User: The target is a Rieske domain-containing protein from unclassified Candidatus Heimdallarchaeota.

Target sequence: MGFIPVIHMTELVKVGNISDFKENELTSFNVEGIELMGTIIDGQYHVTSRICSHKYFDLTKGHYADGFVTCTLHTSIFNIESGDALNPPATENIEIYQTVIENDFVYINIA

Starting minibinder: NLKNLSKKEKKELKKREKEREMLEDRKETLKEVYRVFKKKNEKKPSDSYENILKDIEYFIKETEEMLAAL

A model of the two together, with the target as the first chain:
């Protein structure tokens, strides 16, 4: 019968259709009050926060290529795959989300 | 004479050295990313690559200036 796992490994939130994601381009999403962006890198769907960790800045307005996005306000660059910032590391990372593809939709795990 | 640093001075020197290591690592990483995009832009020129390259050049220069100020 009903057992509720404490881990909550399956708390999934729908982000959008796979057709909303593009290679070499960032797409904005707003999901349950979370400001997100998404793209496709090497056939994999990636979703991250689109807010720069230094100051409120929408990273979809920066320059993007092949998994890196610049924050034009703070002269920062982020690796979309790892969430790492290239200026001072670890203290300024952006949030990345694990993705799941189901029935042509991209979901993220918020647990 | 610099032989007998105070406890506070030793802590500050260690903090500065840690910051230097972080900035050197940042510079090296930026140079590696620059080389990747430079090669991509040479093979298939694009405005996206050029924009990223210009940004990275500025970020490297900023990092070098920060290192020089330590």
């Amino acid at each position: 019968m009903g057992f509720i796992p404490v881990i909550h490994m399956t708390e999934l939130v729908k982000v959008g259709n796979i057709s909303d994601f593009k290679e070499n381009e960032l797409t904005s999403f707003n999901v349950e009050g979370i400001e997100l962006m998404g793209t496709i890198i090497d056939g994999q769907y990636h979703v991250t926060s689109r807010i720069c960790s230094h100051k409120y800045f929408d990273l979809t307005k920066g320059h993007y290529a092949d998994g890196f996005v610049t924050c034009t306000l703070h002269t920062s660059i982020f690796n979309i795959e790892s969430g790492d910032a290239l200026n001072p590391p670890a203290t300024e990372n952006i949030e990345i989300y694990q993705t799941v593809i189901e029935n042509d939709f991209v979901y993220i795990n918020i647990a | 004479n610099l032989k007998n640093l105070s406890k506070k001075e030793k802590k500050e020197l260690k903090k500065r050295e840690k910051e230097r290591e972080m900035l050197e690592d940042r510079k090296e990483t930026l140079k590696e990313v620059y080389r990747v995009f430079k090669k991509k832009n040479e093979k298939k020129p694009s405005d996206s690559y050029e924009n990223i390259l210009k940004d990275i050049e500025y970020f490297i220069k900023e990092t070098e200036e920060m290192l020089a100020a330590l």

Reply: All structures and outcomes here are computed predictions, not laboratory measurements.

User: In the binder, is asparagine in place of Arg26, with arginine in place of Glu62, harmful or helpful?

Reply: Neither; the prediction is roughly neutral, so the starting design remains the incumbent. Arg26 hydrogen-bonds to target Asn87 and the Leu86 backbone, whereas Asn26 rests against target Pro88. Position 62 loses only a marginal contact. Those hydrogen bonds seem dispensable.

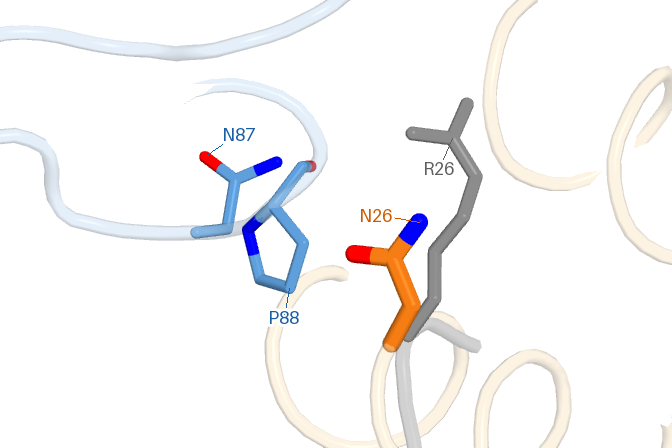
Asparagine (orange) in place of Arg26 (gray, overlaid), with target Asn87 and Pro88 (blue). Here and below, any dashes link polar atoms that lie close in one sampled model; the description keeps to bonds found in a majority of the models.

User: What is your best estimate for tyrosine in place of Met22 and valine in place of Phe37?

Reply: Binding weakens, by this estimate. Met22 lies against target Pro89, and Phe37 against target Ala65, Asp66 and Phe68. The mutant cannot be placed reliably, leaving the cause open.

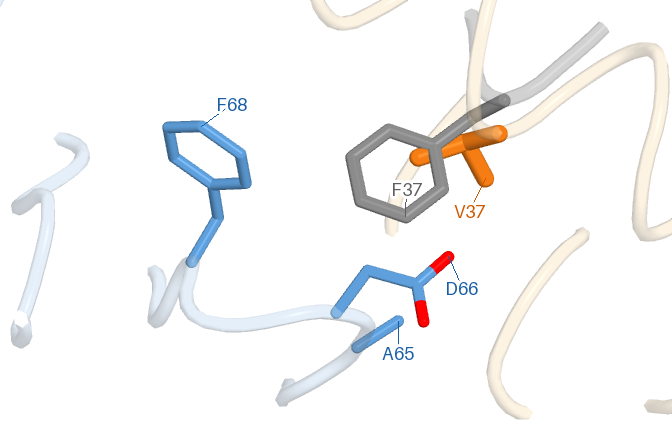
Valine in place of Phe37, with target Ala65, Asp66 and Phe68.

User: Does asparagine in place of both Arg26 and Lys40 make a weaker or stronger partner?

Reply: Neither, as modelled, and the incumbent stays. Asn26 touches target Asn87 without arginine's hydrogen bonds, and Asn40 gives up the salt bridge to target Asp66, at no apparent net cost.

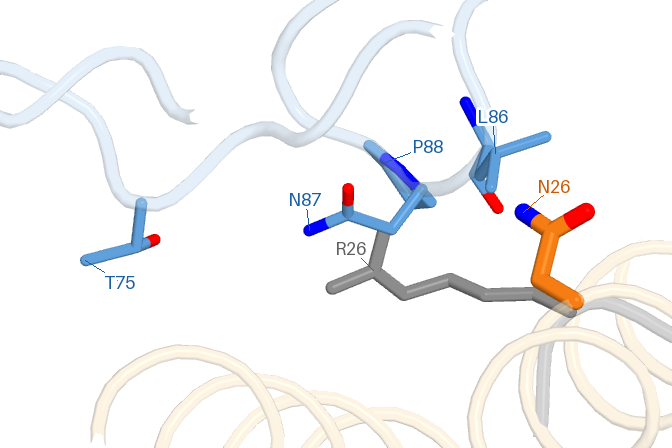
Asparagine in place of Arg26, with target Leu86, Asn87 and Pro88.

User: Sort leucine in place of Tyr58, with isoleucine in place of Phe59: stronger, weaker or no change?

Reply: A stronger predicted binder, and the new incumbent. Leu58 keeps the contact with target Thr75. Ile59 retains target Thr75, Ser76 and Ile77 but trades Thr70 for Asn87. Smaller aliphatic side chains may fit better here, though neither change is tested alone.

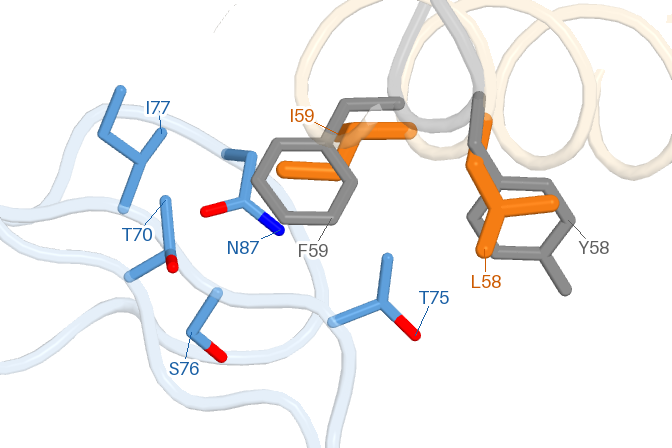
Leucine and isoleucine in place of Tyr58 and Phe59, with target Thr75, Ile77 and Asn87.

User: Is arginine in place of Tyr49, with serine in place of Glu62, predicted to bind more strongly?

Reply: No, it appears comparable, so neither is kept. Arg49 forms a salt bridge with target Asp66, perhaps offsetting tyrosine's lost packing and hydrogen bond. Ser62 drops a hydrogen bond to target Thr75.

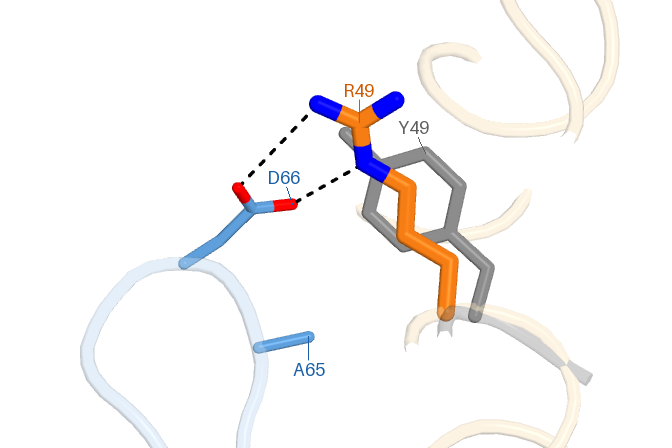
Arginine in place of Tyr49, with target Ala65 and Asp66.

User: Is lysine in place of Leu23, with valine in place of Phe37, harmful or helpful?

Reply: Helpful, by prediction, and both carry forward. Position 23 leaves target Pro88, and Val37 keeps only target Phe68, while binder Lys40 and Ile52 gain packing against target Asp66 and Ala65, respectively. These mixed shifts do not clearly explain the gain, but valine is evidently tolerated here.

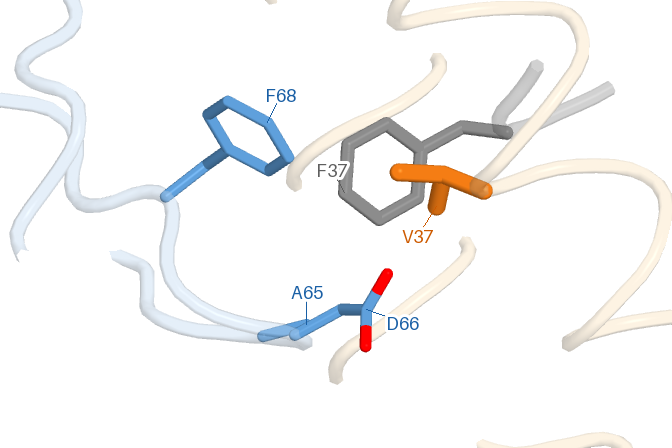
Valine in place of Phe37, with target Ala65, Asp66 and Phe68.

User: What do you estimate for isoleucine in place of Val33 and threonine in place of Lys40?

Reply: Predicted binding weakens greatly. Ile33 still meets target Phe68, while Thr40 swaps the salt bridge to target Asp66 for a hydrogen bond. An earlier mutant tolerates losing that bridge, so extra bulk at 33 may be responsible.

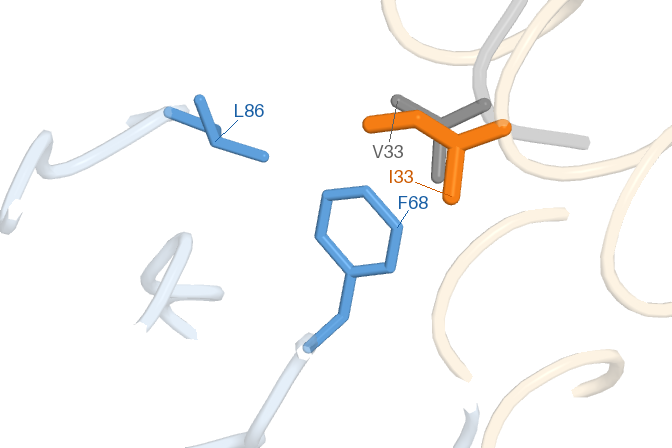
Isoleucine in place of Val33, with target Phe68 and Leu86.

User: Do tyrosine, threonine, aspartate and phenylalanine in place of Ser48, Asn51, Ile52 and Ile56, respectively, make a weaker or stronger partner?

Reply: Far weaker, the prediction suggests, with no dependable arrangement. Ile52 sits against target His63, Tyr64 and Ala65, where burying a charge could be costly, although the other changes may contribute.

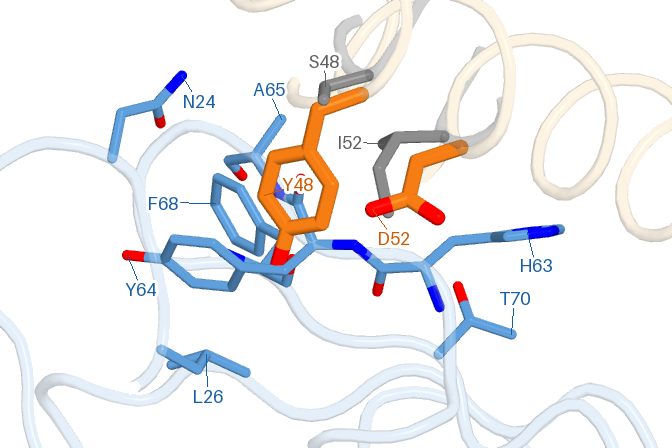
Aspartate and tyrosine in place of Ile52 and Ser48, overlaid on the incumbent's pose near target His63, Tyr64 and Ala65.

User: How would you sort threonine, tyrosine, phenylalanine and valine in place of Val33, Val37, Lys40 and Ile59?

Reply: A much weaker predicted binder, of uncertain placement. Both original valines touch target Phe68, whose ring may disfavor added hydroxyls, and Phe40 cannot form a salt bridge.

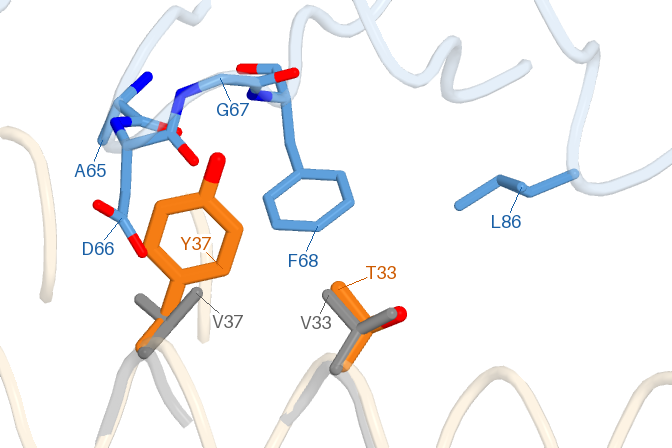
Threonine and tyrosine in place of Val33 and Val37, overlaid on the incumbent's pose near target Asp66 and Phe68.

User: Do isoleucine, glutamine, serine and valine in place of Leu30, Lys40, Asp55 and Leu58 strengthen predicted binding?

Reply: No, it appears far weaker, and no trustworthy complex emerges. Asp55 hydrogen-bonds to target His63 and Thr70, which serine may be too short to bridge. Leu30's packing against target Leu86 could also suffer.

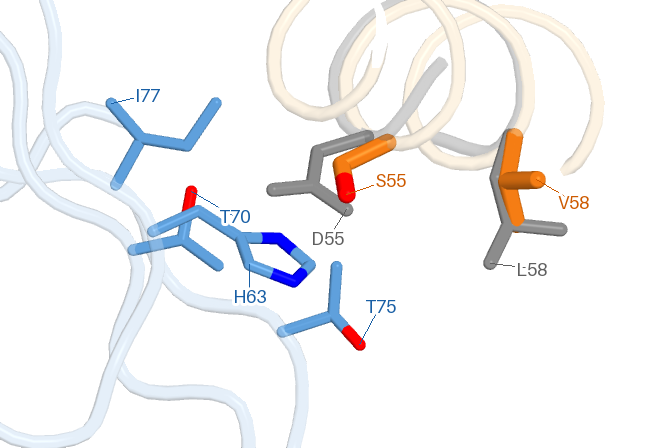
Serine and valine in place of Asp55 and Leu58, overlaid on the incumbent's pose near target His63, Thr70 and Thr75.

User: Is leucine in place of Arg26, with tyrosine in place of Ile59, harmful or helpful?

Reply: Very harmful, as computed, with the geometry unresolved. Arg26 lies along target Asn87 and Pro88, and Ile59 among target Thr75, Ile77 and Asn87. Tyrosine may crowd that site, but its effect is not isolated.

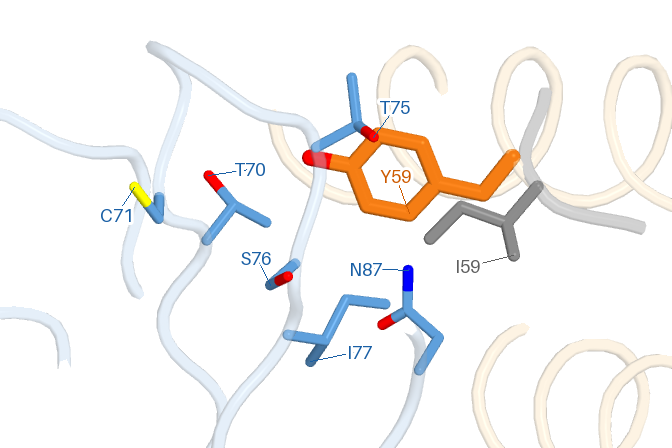
Tyrosine in place of Ile59, with target Thr75, Ile77 and Asn87.

User: Your estimate for leucine, histidine, glutamine and serine in place of Arg26, Asp55, Leu58 and Ile59?

Reply: Binding weakens sharply, by this estimate. The new contacts are uncertain, but losing Asp55's hydrogen-bonding carboxylate and Ile59's nonpolar bulk plausibly undermines the second helix's hold.

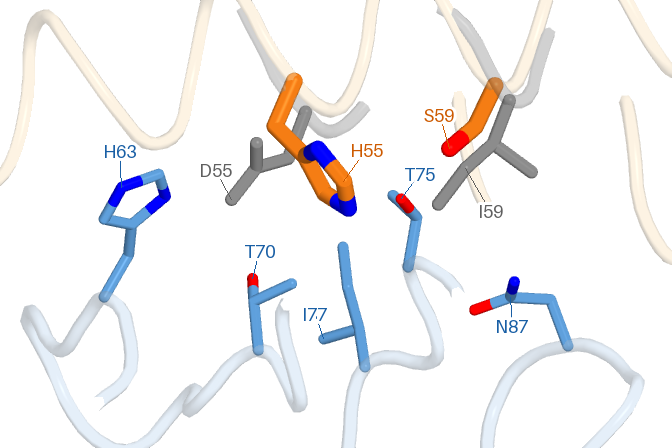
Histidine and serine in place of Asp55 and Ile59, overlaid on the incumbent's pose near target His63, Thr70 and Ile77.

User: Do glycine, lysine, phenylalanine and threonine in place of Arg26, Leu30, Lys40 and Ile59 make a weaker or stronger partner?

Reply: Much weaker, as modelled, with no convincing docking. Glycine can loosen a helix, and Lys30 and Thr59 bring polarity where the incumbent meets the target's nonpolar Leu86 and Ile77.

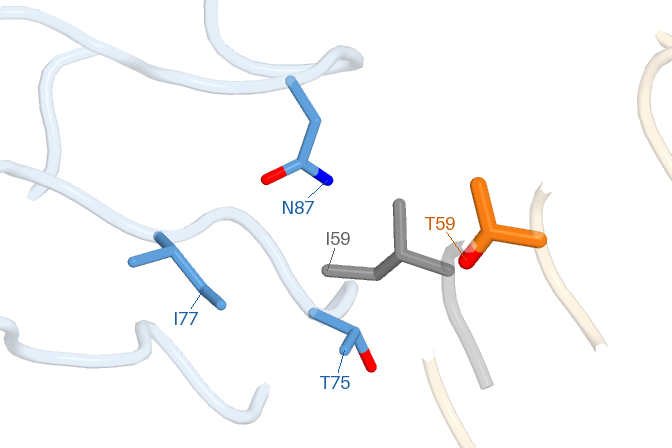
Threonine in place of Ile59, overlaid on the incumbent's pose near target Thr75, Ile77 and Asn87.

User: How would you sort asparagine in place of Arg26 with leucine in place of Val33?

Reply: A weaker predicted binder. Asn26 only grazes the target loop that arginine leans on, and Leu33 still meets target Phe68. Since earlier mutants tolerate Asn26, suspicion again falls on enlarging position 33.

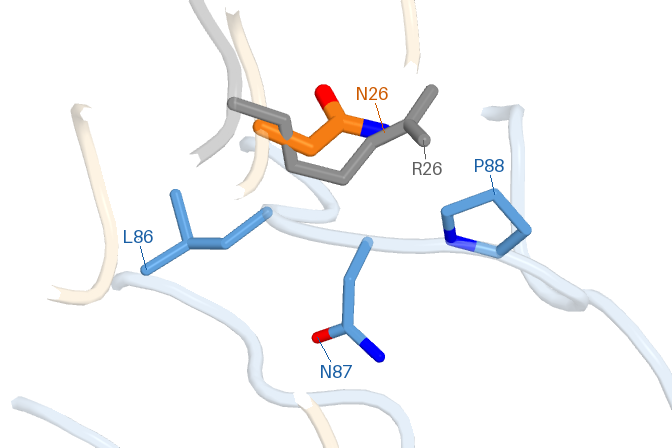
Asparagine in place of Arg26, with target Leu86, Asn87 and Pro88.

User: Is phenylalanine in place of Arg26, with threonine in place of Ile59, predicted to bind more strongly?

Reply: No, it is expected to bind far more weakly. Phe26 preserves contact with target Asn87 and Pro88, but Thr59 loses target Thr75 and Ile77, suggesting that isoleucine's packing matters.

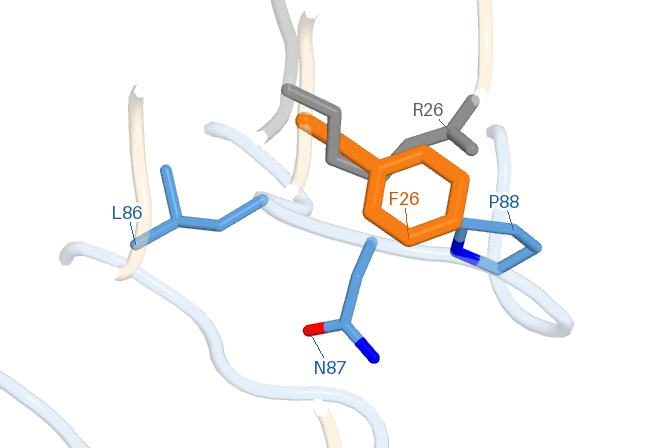
Phenylalanine in place of Arg26, with target Leu86, Asn87 and Pro88.

User: Is isoleucine in place of Val33, with threonine in place of Asp55, harmful or helpful?

Reply: Very harmful, by prediction, with no reliable structure. Either added bulk beside target Phe68 or removing the carboxylate that bonds to target His63 and Thr70 could explain it.

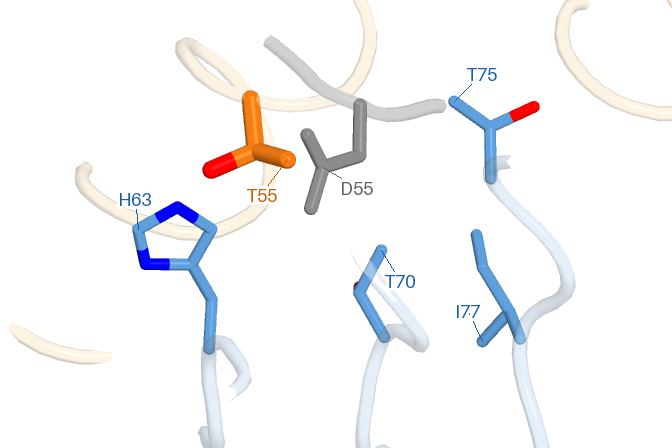
Threonine in place of Asp55, with target His63 and Thr70.

User: What do you estimate for alanine, phenylalanine, valine and tyrosine in place of Arg26, Val37, Tyr49 and Leu58?

Reply: Binding strengthens, by this estimate, making this the incumbent. Phe37 regains target Ala65 and Asp66, which Val49 only brushes, and Tyr58 meets target Thr75 more fully. Ala26 keeps target Asn87, while binder Met22, Thr29 and Leu30 gain contacts along that loop. Alanine may let the helix settle closer, though no single change can take the credit.

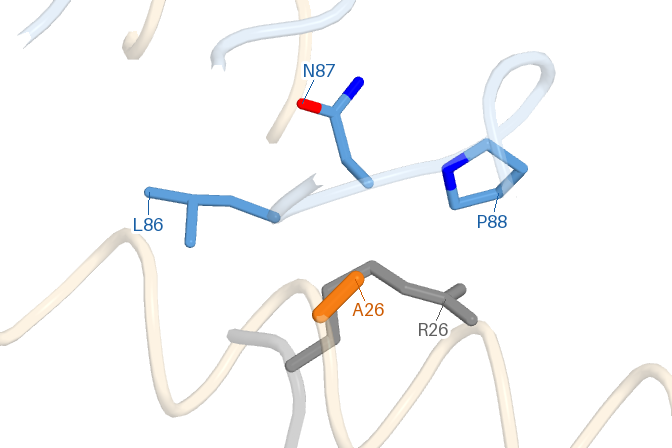
Alanine in place of Arg26, with target Leu86, Asn87 and Pro88.

User: Which design is best overall?

Reply: That last mutant, predicted to be far better than the start, with a confidently modelled interface. Its net changes are Lys23, Ala26, Val49 and Ile59.

Final sequence: NLKNLSKKEKKELKKREKEREMKEDAKETLKEVYRVFKKKNEKKPSDSVENILKDIEYIIKETEEMLAAL

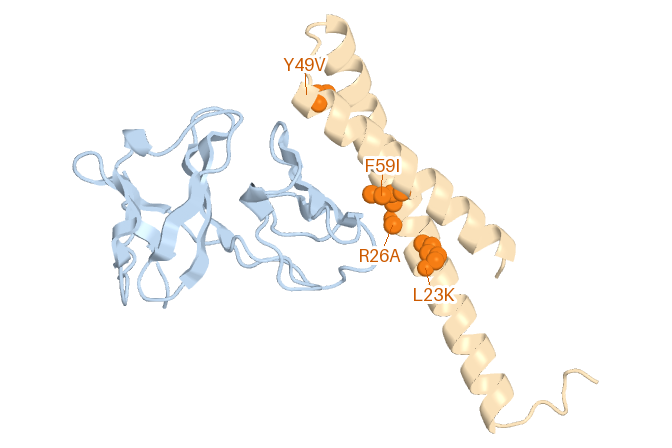
The final complex, with the target pale blue, the binder pale orange and side chains differing from the start as orange spheres.

User: What does this target want from a binder?

Reply: On the second helix, the predictions favor aspartate at 55, hydrogen-bonded to target His63 and Thr70, flanked by isoleucines: 52 against target His63 and Tyr64, and 59 against target Thr75, Ile77 and Asn87.

On the first helix, they favor leucine at 30 against target Leu86, with compact valine at 33 and phenylalanine or valine at 37 against target Phe68. Lys40 pairs with target Asp66, though that bridge is not always needed, and alanine suffices at 26.

They disfavor enlarging 33, charging 52, replacing Asp55, or putting polar residues at 59, though each warning is inferred from combined changes.